# Shaping a nanobody against an EthD domain-containing protein

Our target is an EthD domain-containing protein from Agaricomycetes: MTIRLLCFIKRLPGVSFEDFDHHWKNTHGRLVMTLSPIVEGRIKYIQLHCNAQSNALLQSATLPVMAYDGIAEFHAETVEEVLEMFGSKEYQEKVAFDEAALGFDRMAVQVMVGESHIPEPATK

We start from this nanobody, numbered sequentially along its chain: EVQLVESGGGLVQAGGSLRLFCAASGFTISKYEMAWLRQAPGKRREWVALIYTDGRTEYADSVKDRFTISRDNAKNTVSLQMNSLKPEDTAIYFCARILGPIIDLWGQGTQVTVSS

Computed backbone of the complex, before any changes:
Amino acid sequence: MTIRLLCFIKRLPGVSFEDFDHHWKNTHGRLVMTLSPIVEGRIKYIQLHCNAQSNALLQSATLPVMAYDGIAEFHAETVEEVLEMFGSKEYQEKVAFDEAALGFDRMAVQVMVGESHIPEPATK
Amino acid sequence: EVQLVESGGGLVQAGGSLRLFCAASGFTISKYEMAWLRQAPGKRREWVALIYTDGRTEYADSVKDRFTISRDNAKNTVSLQMNSLKPEDTAIYFCARILGPIIDLWGQGTQVTVSS
């Protein structure tokens, strides 16, 4: 898997982090895990959930902390595979319906695609 | 060129009705989940209605049973029938194309004003 597509997500105003986090982890994420590309191992799905205590510690140390509640991450060979999954009837039928119940702010979503690289130590 | 163009907005009295239209060009709506969102003065954009490729619909609680989203794949359009309008429905209404968890295309919006 050569690319990682990161969807930075944020809850709507009026939605508690506890409710958002619980639903995302225990309901929405499990629906995503039923999608054929993920079951077949062509796309790997990972959730990064904000750690509020740790982020608060970073802020007290004056580090600039991003204002997102989590990252939905998709690992695949190509971006096109992930986009095809998003636009599929399977996604619409199994997952998209629950996105309203999750209560994330669709307008606040930002996306980045990258490739992992683990550098080797310098030889001198 | 890929576009969404809204129309049908205007001034209407409370209790009245309006029908909004969204014309898509440069792509075929039959492959996409489509939505209407709105933004009232001083407020964030909020979800209004969503229509899936198979015709299923979802609505915000505040508009449920008053608004109906529909699609016409042959004409490449999405519409929003708005009945029993309230002053709280006053907003700019936007048509949107959904790509999985994201909105990747917006229209310019059409103003709806509901007077008391």
């Amino acid at each position: 898997m050569t690319i990682r597509l990161l969807c930075f997500i944020k809850r709507l105003p009026g939605v508690s982090f506890e409710d958002f986090d619980h639903h995302w982890k225990n309901t929405h994420g499990r629906l995503v895990m039923t999608l054929s590309p993920i079951v077949e191992g062509r796309i790997k799905y990972i959730q990064l959930h904000c750690n509020a205590q740790s982020n608060a510690l970073l802020q007290s140390a004056t580090l600039p902390v991003m204002a997102y509640d989590g990252i939905a991450e998709f690992h695949a060979e190509t971006v096109e595979e992930v986009l095809e999954m998003f636009g599929s009837k399977e996604y619409q039928e199994k997952v998209a319906f629950d996105e309203a119940a999750l209560g994330f702010d669709r307008m606040a979503v930002q996306v980045m695609v990258g490739e992992s690289h683990i550098p080797e130590p310098a030889t001198k | 060129e890929v576009q969404l163009v809204e129309s049908g907005g205007g001034l209407v009295q409370a209790g009245g009705s309006l029908r909004l239209f969204c014309a898509a060009s440069g792509f075929t709506i039959s492959k996409y989940e489509m939505a209407w969102l709105r933004q009232a003065p001083g407020k964030r954009r909020e979800w209004v209605a969503l229509i899936y490729t198979d015709g299923r619909t979802e609505y915000a609680d505040s508009v449920k049973d008053r608004f109906t989203i529909s699609r016409d794949n042959a004409k490449n359009t999405v519409s929003l029938q708005m009945n029993s309008l309230k002053p709280e429905d006053t907003a700019i209404y936007f048509c949107a194309r959904i790509l999985g968890p994201i909105i990747d295309l917006w229209g310019q919006g059409t103003q709806v004003t509901v007077s008391s």

The structures and binding effects that follow may be plausible, but all are computed and none is measured.

## 1. Y52R

We begin with Y52R in CDR2, which is predicted to stabilize the complex. The tyrosine rests against the target's helical A96 and F97. Arginine stays beside A96 and hydrogen-bonds to its backbone, a plausible source of the gain. Elsewhere, the binder's T53 meets target Q92, and its P101 meets F104. This design becomes our template, the running best.

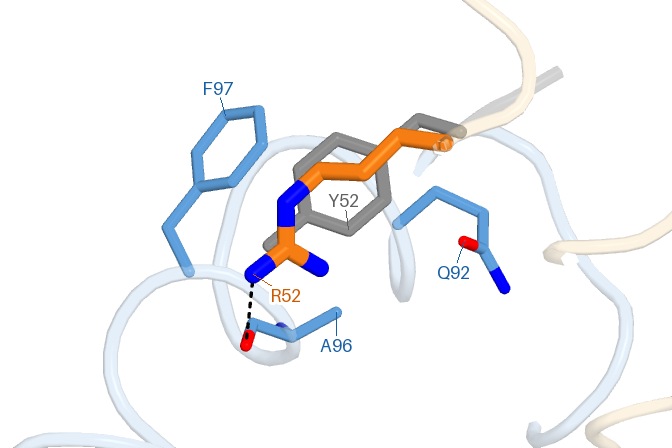
Y52R near target Q92, A96 and F97, with the old side chain gray, the new one orange and the target's residues blue. Here and below, any dashes link polar atoms that lie close in one sampled model; the discussion ignores those that don't recur across predictions.

## 2. I102L

With I102L in CDR3, predicted affinity rises. Isoleucine touches the target's V109 and V111; leucine keeps both and reaches F86. Moving the branch outward probably suits this hydrophobic patch. The binder's K31 also gains a backbone hydrogen bond to target Q92. We keep L102.

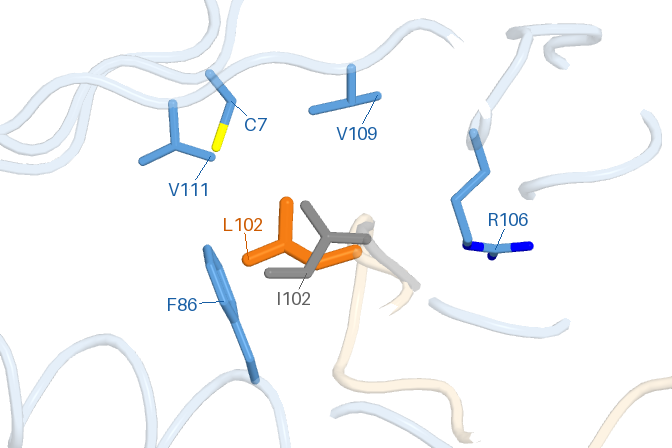
I102L among target F86, V109 and V111.

## 3. I29V, K31N and E33P

Together, I29V, K31N and E33P in CDR1 come out ahead in the prediction. Neither residue at 29 makes steady contact. N31 only grazes target G87, and the hydrogen bonds from K31 and T53 to target Q92 disappear. P33 lies against Q92 and removes a negative charge near the target's E99. That may relieve repulsion, but we cannot credit any single mutation. All three join the template.

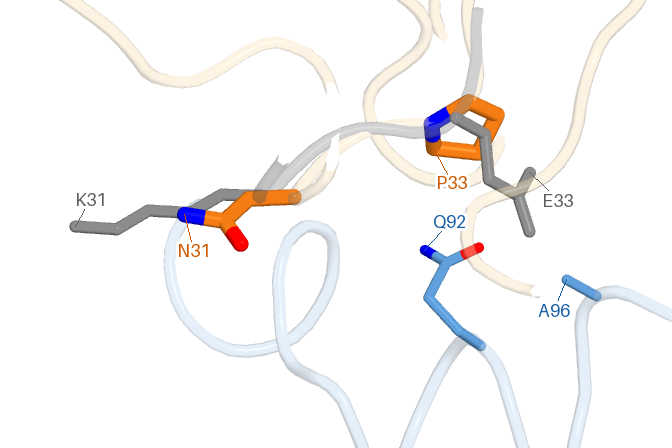
E33P and K31N, with target Q92 and A96.

## 4. Y32L

Y32L, also in CDR1, is predicted to bind more tightly. Tyrosine has no steady partner, whereas leucine settles against the target's G87. Glycine leaves the helix backbone exposed, and leucine may cover it well. Although framework W47 loses contact with target M107, L32 is carried forward.

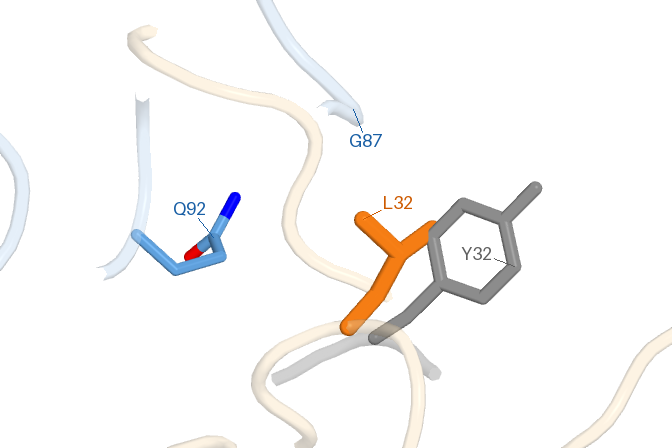
Y32L beside target G87 and Q92.

## 5. L99I

Back in CDR3, L99I is predicted to destabilize the complex. Isoleucine retains leucine's contacts with target L83 and F86 and adds G87, while the binder's G100 gains a backbone-to-backbone hydrogen bond with F86. These contacts don't explain the loss; perhaps branching near the backbone fits less well. L99 stays.

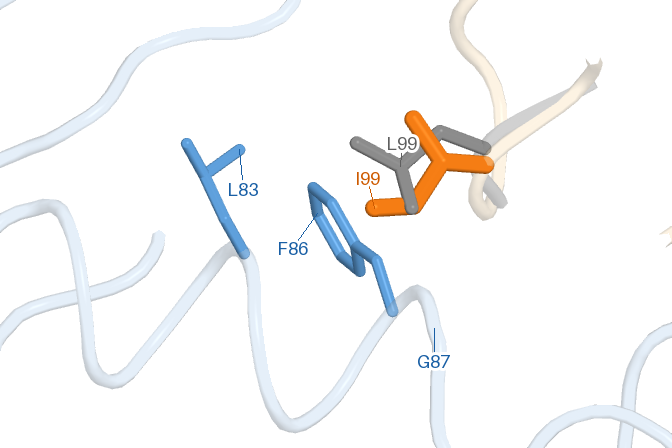
L99I facing target L83, F86 and G87.

## 6. L102F

What about L102F? Predicted affinity is essentially unchanged. In the template, this CDR3 leucine touches target F86 and V111, and the ring extends to C7 and V109 too. The patch apparently has room for it but offers no net reward, so we keep leucine.

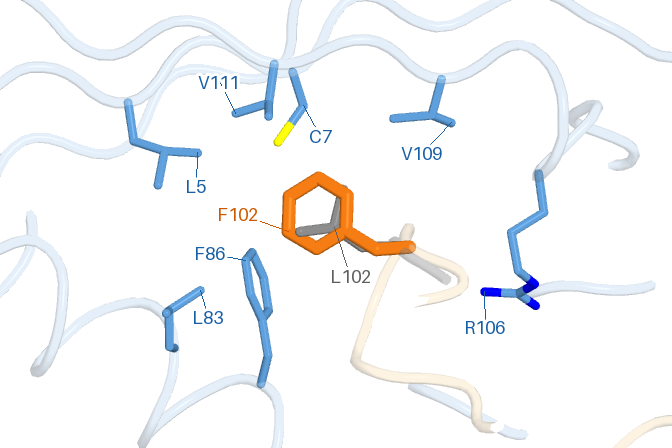
L102F surrounded by target C7, F86, V109 and V111.

## 7. N31Q

N31Q in CDR1 comes out about level in the prediction. Asparagine skims target G87 and Q92, and the longer glutamine skims only G87. Such peripheral amides probably contribute little. The template is unchanged.

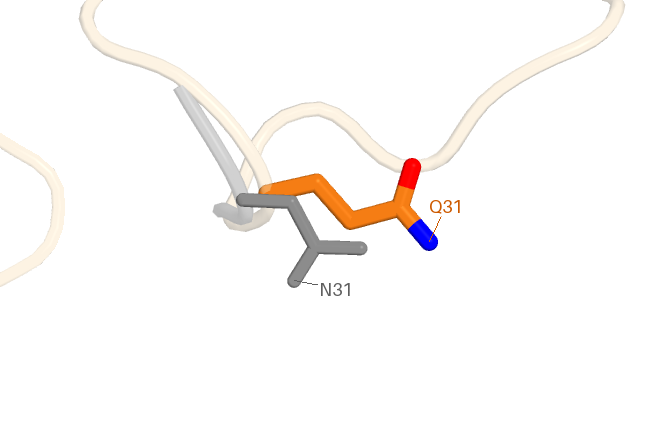
N31Q, with no target residue close enough to be drawn.

## 8. L99V

The L99V variant is predicted to bind more weakly. Shorter than leucine, valine keeps target F86 but loses L83, and G100 again hydrogen-bonds to F86's backbone. Lost reach may matter, though isoleucine reaches L83 and also falls behind, which suggests shape matters too. We retain L99.

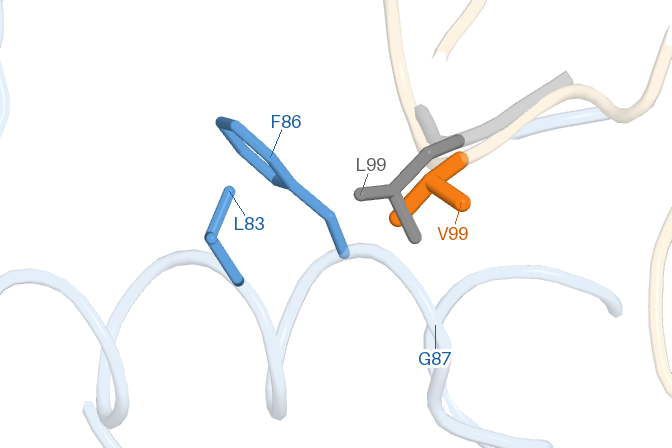
L99V opposite target L83, F86 and G87.

## 9. P33Q

For P33Q in CDR1, predicted affinity holds roughly steady. Proline's contact with target Q92 gives way to a hydrogen bond from glutamine to E99. The exchange seems even, so proline is apparently not essential here, but it stays in the template.

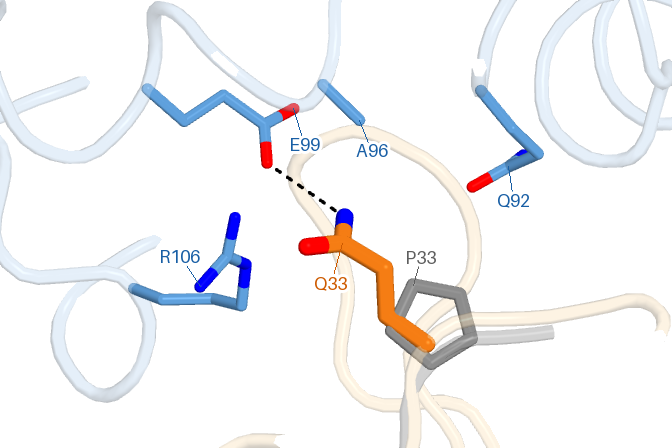
P33Q near target Q92 and E99.

## 10. G100L

G100L in CDR3 is predicted to destabilize the complex severely. Glycine hydrogen-bonds through its backbone to the target's R106. With leucine, the model cannot place the binder reliably, so we have no new contacts to read. The loop may need glycine's small size or backbone freedom. G100 remains.

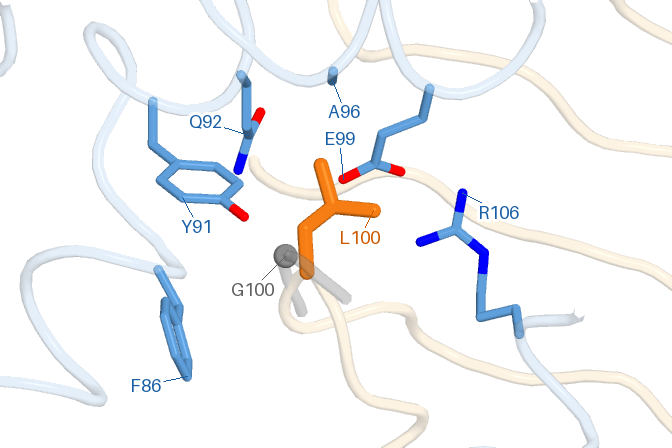
G100L amid target F86, Y91, E99 and R106.

## 11. P101D

Next door, P101D makes predicted affinity fall sharply. Proline nestles against the target's F86 and F104. Aspartate keeps F104, loses F86 and brings its negative charge close to target E99. Repulsion and lost hydrophobic contact probably both cost us, and we keep proline.

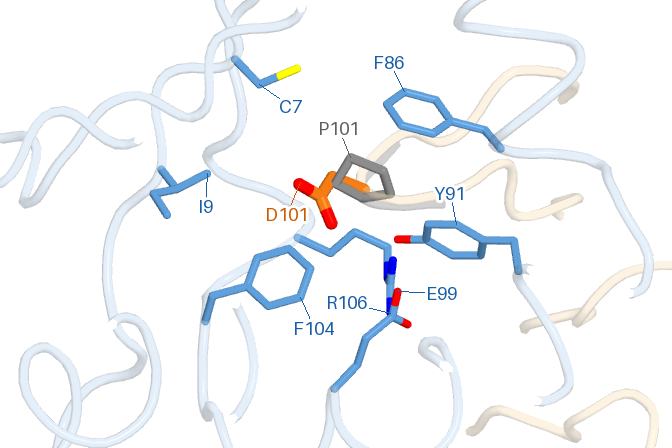
P101D with target F86, E99 and F104.

## 12. L102Y

L102Y comes out far behind in the prediction. Tyrosine keeps leucine's partners, target F86 and V111, and adds V109, while the binder's I103 loses target R106. Since phenylalanine is tolerated, we suspect the hydroxyl, which may crowd the site or be buried without a partner. Leucine stays.

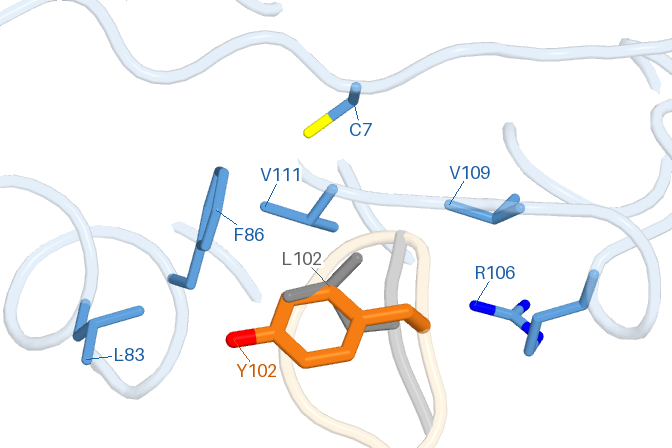
L102Y among target F86, R106, V109 and V111.

## 13. R56Y

R56Y in CDR2 is predicted to stabilize the complex. Neither side chain touches the target steadily, but the binder's R52 gains a hydrogen bond to the backbone of target F97. The benefit may therefore be indirect, through how the loop presents R52. Y56 enters the template.

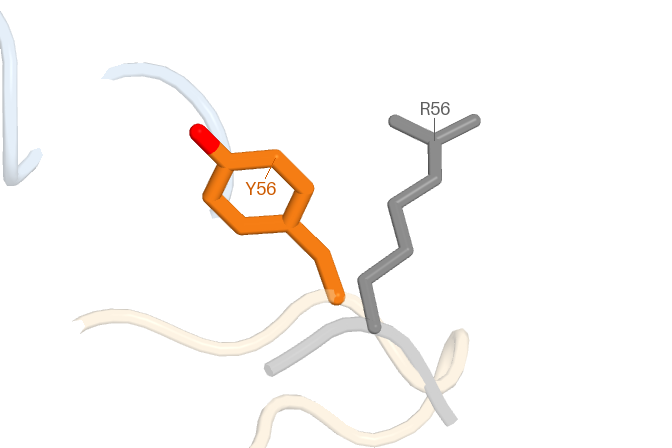
R56Y, with no target residue near enough to be shown.

## 14. L99D

With L99D, the nanobody is predicted to bind much more weakly. Aspartate keeps target F86 and hydrogen-bonds to the backbone of G87, but gives up leucine's contact with L83. That bond probably cannot repay the cost of stripping water from a charge on this greasy surface. We keep L99.

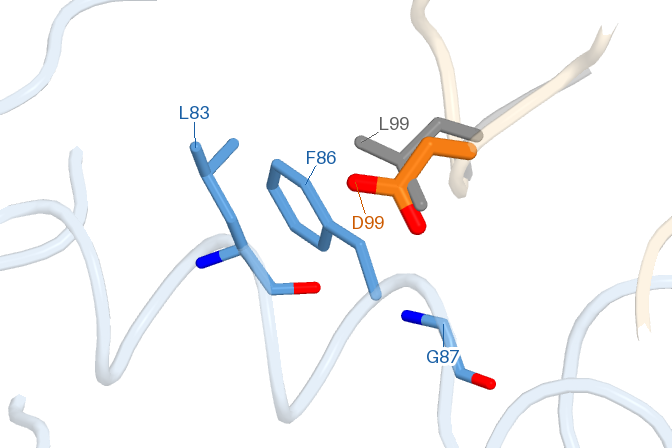
L99D against target L83, F86 and G87.

## 15. L32T

Predicted affinity drops steeply with L32T in CDR1. Leucine covers target G87, while threonine has no steady contact. It seems too short and polar to do the same job, so L32 remains.

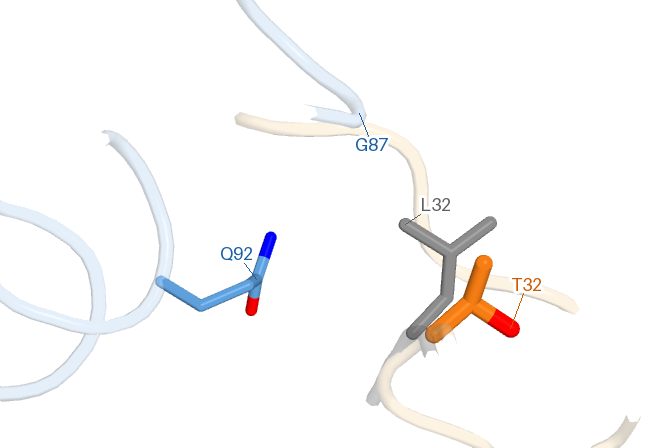
L32T near target G87 and Q92.

## 16. L32F

L32F comes out behind in the prediction. Phenylalanine merely brushes the target's G87, where leucine sits snugly. Taken with tyrosine and threonine, this suggests a preference for a medium-sized aliphatic side chain. The template keeps leucine.

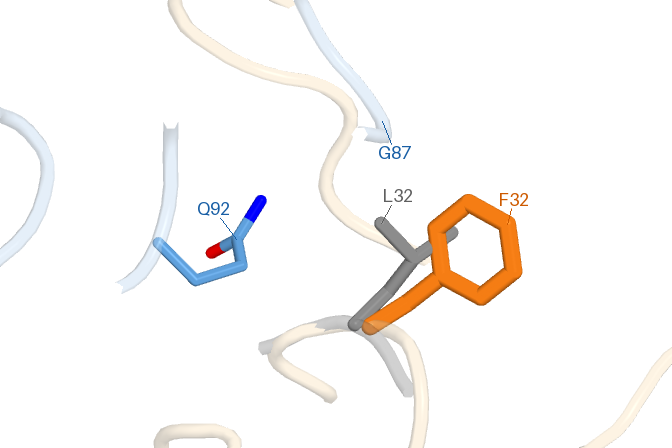
L32F alongside target G87 and Q92.

## 17. P33H

P33H in CDR1 is predicted to destabilize the complex strongly. In the current template, proline only lightly meets target Q92. Histidine presses against A96, and the binder's R52 loses both its packing and its hydrogen bond with target F97. The rigid ring may displace R52 where a flexible glutamine can adapt. P33 stays.

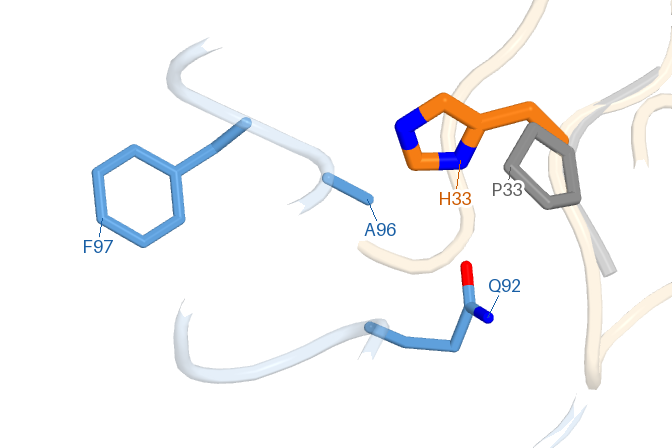
P33H with target Q92, A96 and F97.

## What this target wants

The best design comes from trial 13 and carries I29V, K31N, Y32L, E33P, Y52R, R56Y and I102L. It is predicted to bind far more tightly than the starting nanobody, with a confidently modelled interface.

Its sequence is: EVQLVESGGGLVQAGGSLRLFCAASGFTVSNLPMAWLRQAPGKRREWVALIRTDGYTEYADSVKDRFTISRDNAKNTVSLQMNSLKPEDTAIYFCARILGPLIDLWGQGTQVTVSS

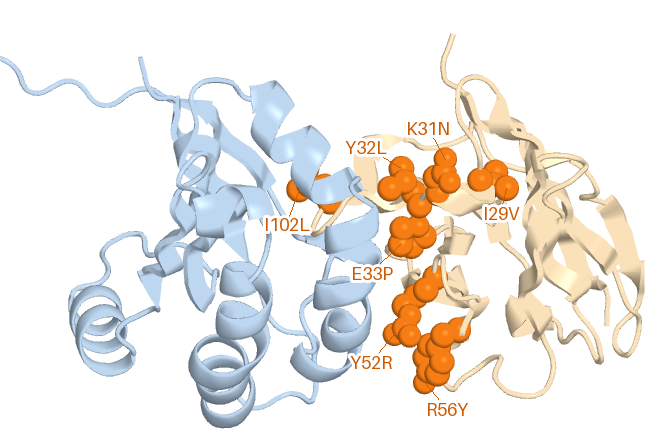
The final complex, with the target pale blue, the binder pale orange and side chains that differ from the start as orange spheres.

The predictions favor a hydrophobic CDR3 fitted around the target's F86. They prefer leucine at binder position 99, against L83 and F86; glycine at 100, hydrogen-bonding to R106; and proline at 101, against F86 and F104. At 102, facing F86 and V111, leucine or phenylalanine serves. The binder's I98 and I103 also meet target R106, while I103 and framework L37 and R45 cover M107, though none of these is varied here.

Around that core, the predictions favor leucine at binder position 32, over target G87, and arginine at 52, bonding to F97's backbone, perhaps helped by Y56. The binder's T53 rests against Q92. Position 33 accepts proline or glutamine, and 31 takes either amide.

They disfavor aspartate at 99 or 101, isoleucine or valine at 99, leucine at 100, tyrosine at 102, threonine or aromatic rings at 32, and histidine at 33. For this target, predicted affinity seems to depend more on how well a side chain fits than on how many neighbors it touches.